The target is the protein with UniProt accession B1L550: MRLPEELLERARDIHSEAPSHRIKLDRVGSFGLKVPVEFKGFLLLAEADVWVSLPEGRRGVDLSRQVEAIYELSNPPKDPFSLCREAAISLLEKLNYADSSGVSIRFDAPLQDGESLKYYGVEISSIASDEIINKIRVEILGMTACPCTAELIRAYKSSEIAATHTQRSLGILEVSTKAEHPDPDKLASIIERAMSSPLRTYTKRPDEGGLVIRSLSNARLAEDVVREMIHLFLEEFGHLPEDTHILAAVRSMESVHMHDIYAERSFSLDEIRKEISSH

The starting design is an 80-residue minibinder: SKVEIRFEGDDPWAFRWALEFMREAAKYYGAEVEYRIEGDRLTIKITGLPERIRRWLARLAEFLAERFGVEVEYTIEDKE

The site of interest spans target strands carrying Leu33, Lys34, Pro36, Glu38 and Leu43 to Leu45, a helix carrying Val67, Glu68 and Tyr71, and a loop from Asn75 to Pro77. All structures and effects on binding here are computed, not measured. Each variant makes substitutions in the best binder so far, called the working design.

Q: What does p.Trp56Leu/p.Phe63Leu do, replacing two aromatics in helix 2?

A: Predicted affinity falls. Neither this variant nor the starting design can be placed reliably on the target, so contacts cannot explain the loss.

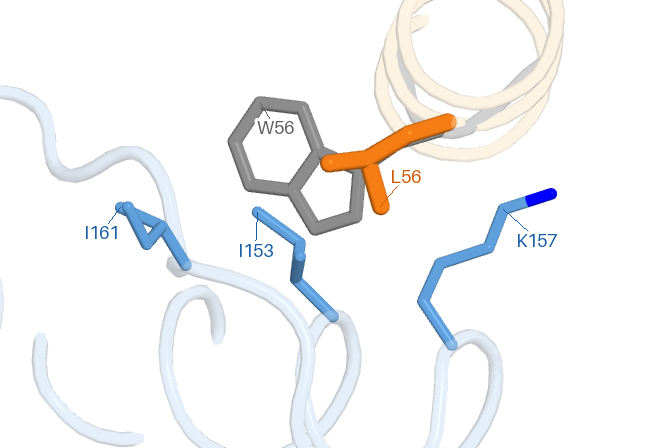
The p.Trp56Leu substitution, with the old binder laid onto the new pose, the old side chain gray, the new one orange, and target Ile153, Lys157 and Ile161 blue. In every panel, a dashed line is a polar contact in that particular model; the text goes by what most predictions agree on, which may be fewer bonds.

Q: And p.Val70Ile, which adds one carbon to a loop residue?

A: It is inferior by the score. How the binder sits remains uncertain, leaving no structural explanation.

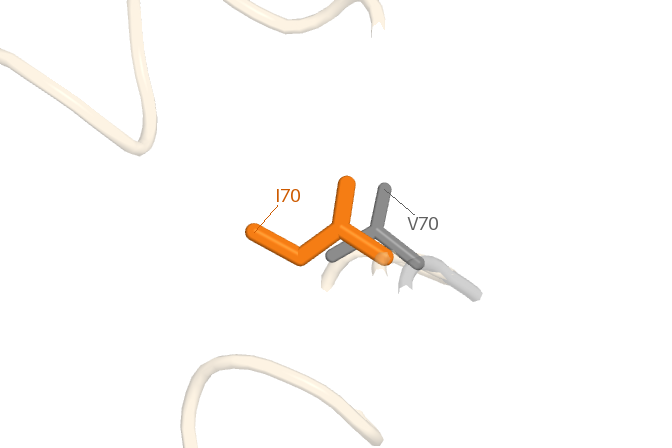
The p.Val70Ile substitution, with no target residue close enough to draw.

Q: What about p.Glu24Tyr/p.Leu60Phe, putting a ring on each helix?

A: Predicted affinity is about the same, so the starting design stays. The variant does adopt a credible pose: binder Tyr24 lies against target Lys34 and hydrogen-bonds to its backbone, while Phe60 meets target Pro36, Asn75 and Pro77.

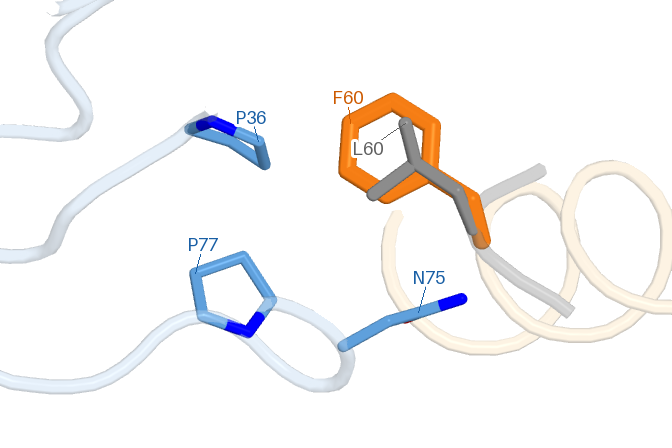
The p.Leu60Phe substitution beside target Pro36, Asn75 and Pro77.

Q: How does p.Ala25Leu/p.Ile37Leu, in helix 1 and strand 2, fare?

A: The modelled interaction gets far stronger, and this becomes the working design. The binder now has a defined pose, with Leu25 against target Tyr71 and Leu37 making no lasting target contact. A larger hydrophobic residue at 25 may help seat the helix, but neither substitution is tested alone.

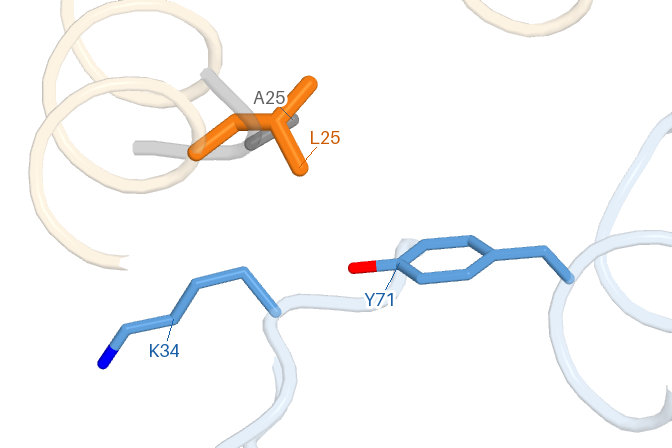
The p.Ala25Leu substitution near target Lys34 and Tyr71.

Q: Does p.Thr47Glu, adding a charge to strand 3, matter?

A: Predicted affinity hardly moves, and the variant is set aside. Neither side chain engages the target steadily. Shifts elsewhere, including a new salt bridge from binder Glu80 to target Arg2, bring no net benefit.

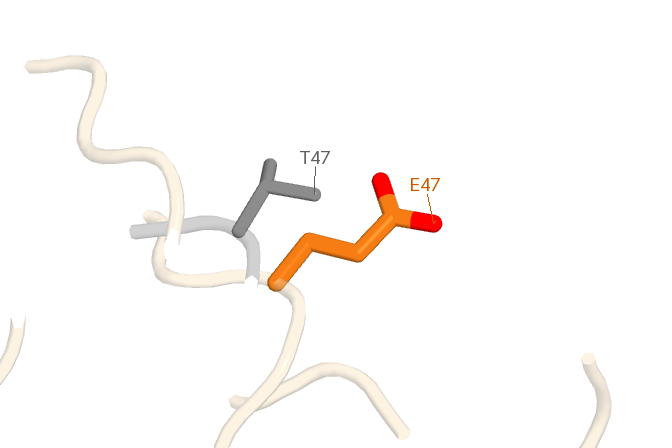
The p.Thr47Glu substitution, with no target residue in range.

Q: What follows from p.Glu38Asp/p.Asp40Asn/p.Thr75Arg, in the binder's strand 2, a loop and strand 4?

A: It is level by the score and is not kept. None of these positions holds a target contact before or after, which probably explains why their length and charge matter little.

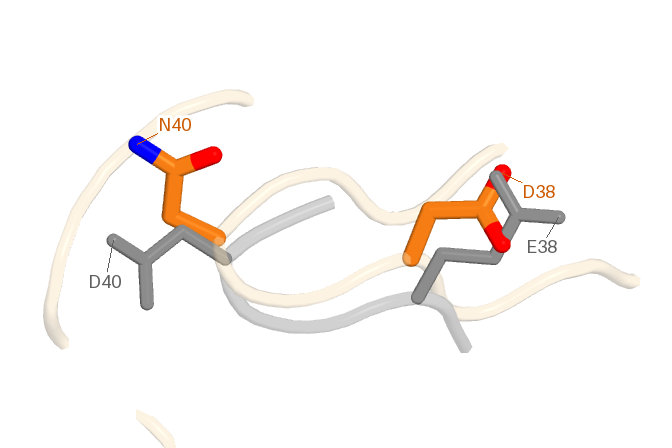
The p.Glu38Asp/p.Asp40Asn substitutions, with no target residue nearby.

Q: What happens with p.Tyr28Met/p.Trp56Ile, replacing an aromatic on each helix?

A: This is expected to be a far weaker binder. In the working design, Tyr28 rests on target Leu33, while Trp56 lies against target Pro36, Tyr71 and Asn75 and hydrogen-bonds to the Tyr71 backbone. The variant has no reliable pose. Isoleucine lacks both the broad indole ring and its NH donor, a plausible cause, though losing Tyr28 may contribute too.

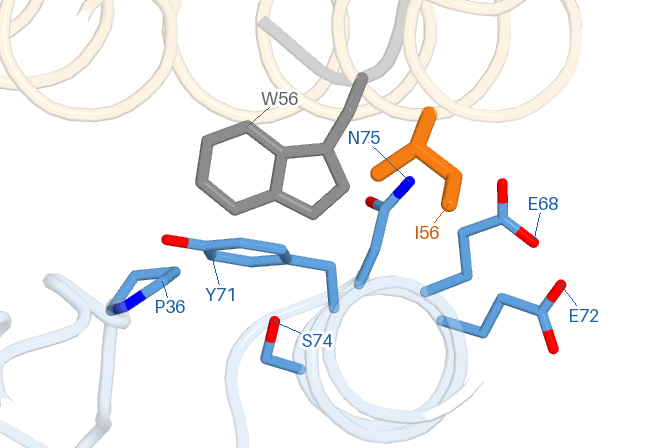
The p.Trp56Ile substitution among target residues including Pro36, Tyr71 and Asn75.

Q: And p.Phe63Tyr, which adds a hydroxyl on helix 2?

A: Predicted affinity rises, and Tyr63 joins the working design. Phenylalanine touches target Leu43, Pro76 and Pro77; tyrosine gives up Leu43, keeps both prolines and hydrogen-bonds to target Glu38. The position seems to suit a ring whose polar tip can reach that carboxylate.

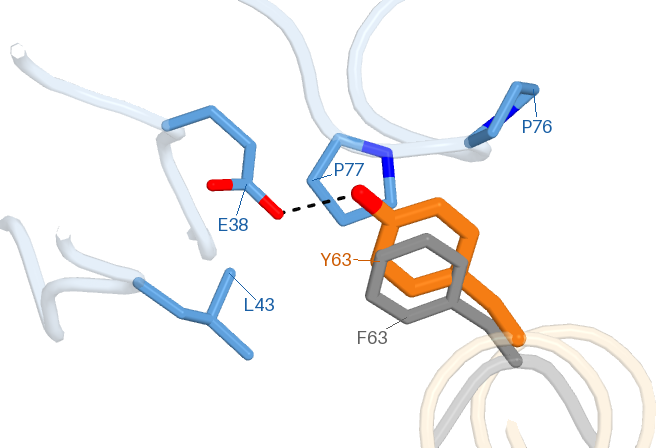
The p.Phe63Tyr substitution with target Glu38, Leu43, Pro76 and Pro77.

Q: What does p.Leu60Phe in helix 2 do alone?

A: The modelled interaction gets weaker, so leucine stays. The ring keeps leucine's contacts with target Pro36 and Pro77 and adds Asn75. Meanwhile binder Trp17 shifts from target Leu44 to Leu45, and binder Phe21 loses target Val35. The extra bulk may disturb neighbouring packing, so more contact need not help.

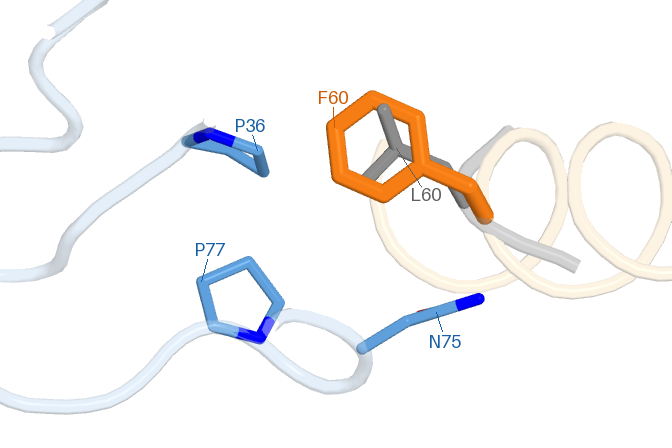
The p.Leu60Phe substitution against target Pro36, Asn75 and Pro77.

Q: How about p.Trp17His/p.Tyr28Ile, both in helix 1?

A: Predicted affinity is far lower. Trp17 covers target Pro36, Leu43 and Leu44 and hydrogen-bonds to the Leu43 backbone, whereas the smaller histidine touches only Leu45. Ile28 keeps target Leu33 and trades Gly32 for Val67 and Tyr71. Losing the tryptophan's hold on the strands is a likely cost, but the two effects cannot be separated.

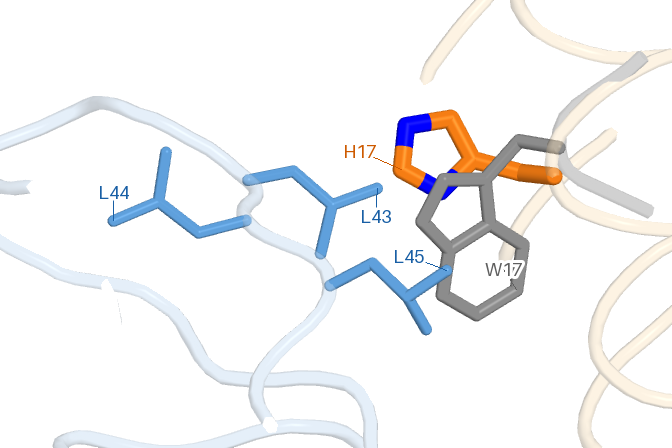
The p.Trp17His substitution by target Leu43, Leu44 and Leu45, with the old binder laid onto the new pose.

Q: Where does p.Trp13Tyr/p.Glu24Tyr/p.Leu60Phe, spread over both helices, lead?

A: The modelled interaction is about as strong as before, and the working design stands. Binder residue 13 only grazes target Leu43 either way. Tyr24 exchanges a salt bridge to target Lys34 for hydrogen bonds, and Phe60 again adds target Asn75. Gains and losses may be cancelling.

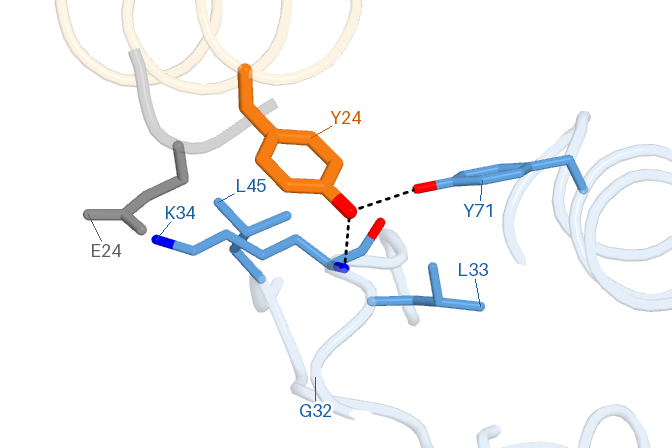
The p.Glu24Tyr substitution near target Leu33, Lys34, Leu45 and Tyr71.

Q: What of p.Glu24Tyr by itself?

A: Predicted affinity is slightly higher, and the substitution is carried forward. Glutamate forms a salt bridge with target Lys34 and touches Leu45. Tyrosine instead lies along target Leu33 and Lys34, hydrogen-bonding to the Lys34 backbone and to Tyr71. Linking the target's strand and helix appears to be worth a little more than the charge pair.

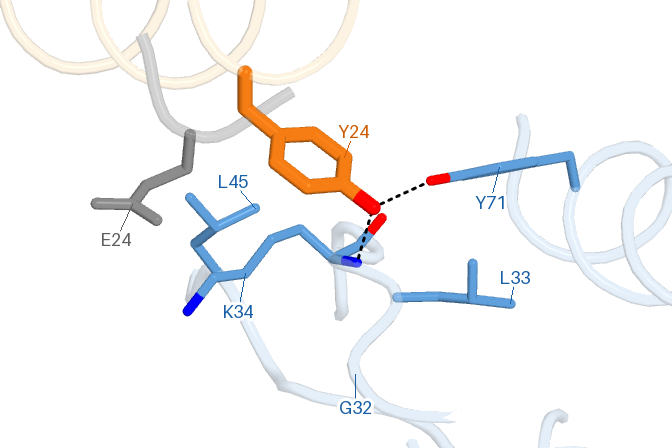
The p.Glu24Tyr substitution with target Gly32, Leu33, Lys34, Leu45 and Tyr71.

Q: Does p.Leu25Met/p.Thr47Glu, in helix 1 and strand 3, change anything?

A: By the score it roughly ties, and it is not adopted. Methionine meets target Tyr71 more fully than leucine, which now only brushes it, while residue 47 still has no stable target contact. Either hydrophobic side chain seems adequate at 25.

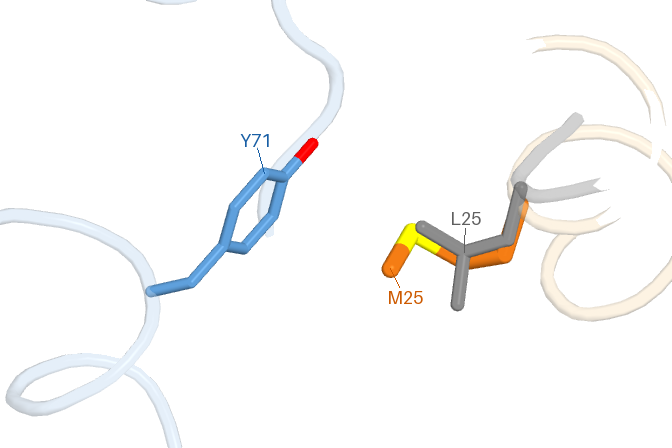
The p.Leu25Met substitution beside target Tyr71.

Q: And p.Trp13Tyr/p.Glu38Asp/p.Leu60Phe, across both helices and strand 2?

A: Predicted affinity holds about steady, so none is retained. Tyr13 gains a hydrogen bond to the backbone of target Leu43, Phe60 adds target Pro36, and binder residue 38 remains unengaged. Binder Tyr24, however, loses target Leu33 and its hydrogen bond to Tyr71, which may offset the gains.

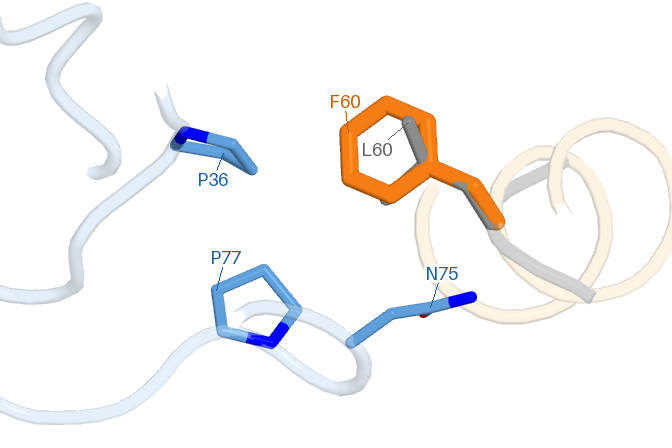
The p.Leu60Phe substitution next to target Pro36, Asn75 and Pro77.

The best design overall carries p.Glu24Tyr/p.Ala25Leu/p.Ile37Leu/p.Phe63Tyr. It is expected to be a far stronger binder than the start, although its interface is predicted with only moderate confidence.

Its sequence is: SKVEIRFEGDDPWAFRWALEFMRYLAKYYGAEVEYRLEGDRLTIKITGLPERIRRWLARLAEYLAERFGVEVEYTIEDKE

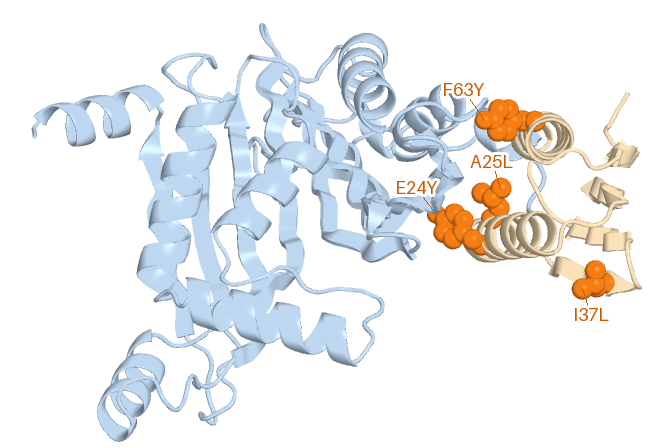
The final complex, with the target pale blue, the binder pale orange, and side chains that differ from the start as orange spheres.

Against this target, the predictions favor two helices rich in aromatics that both pack and hydrogen-bond. On helix 1, Trp17 and Phe21 cover the target's strands around Pro36, Tyr28 meets target Leu33 and Val67, and Tyr24 gives a small edge by linking target Lys34 and Tyr71. Leu25 and Leu37 are favored as a pair, with methionine tolerated at 25. On helix 2, Trp56 engages target Tyr71 and Asn75, Leu60 fits against target Pro77, and Tyr63 reaches target Glu38. Binder Arg52 and Arg67, neither of them varied, form salt bridges with target Glu68 and Glu38 respectively.

The predictions argue against shrinking the aromatics at 17, 28 and 56, though that evidence comes from paired substitutions, and against enlarging Leu60 to phenylalanine. They offer little reward for the changes tried at binder positions 38, 40, 47 and 75, away from the interface.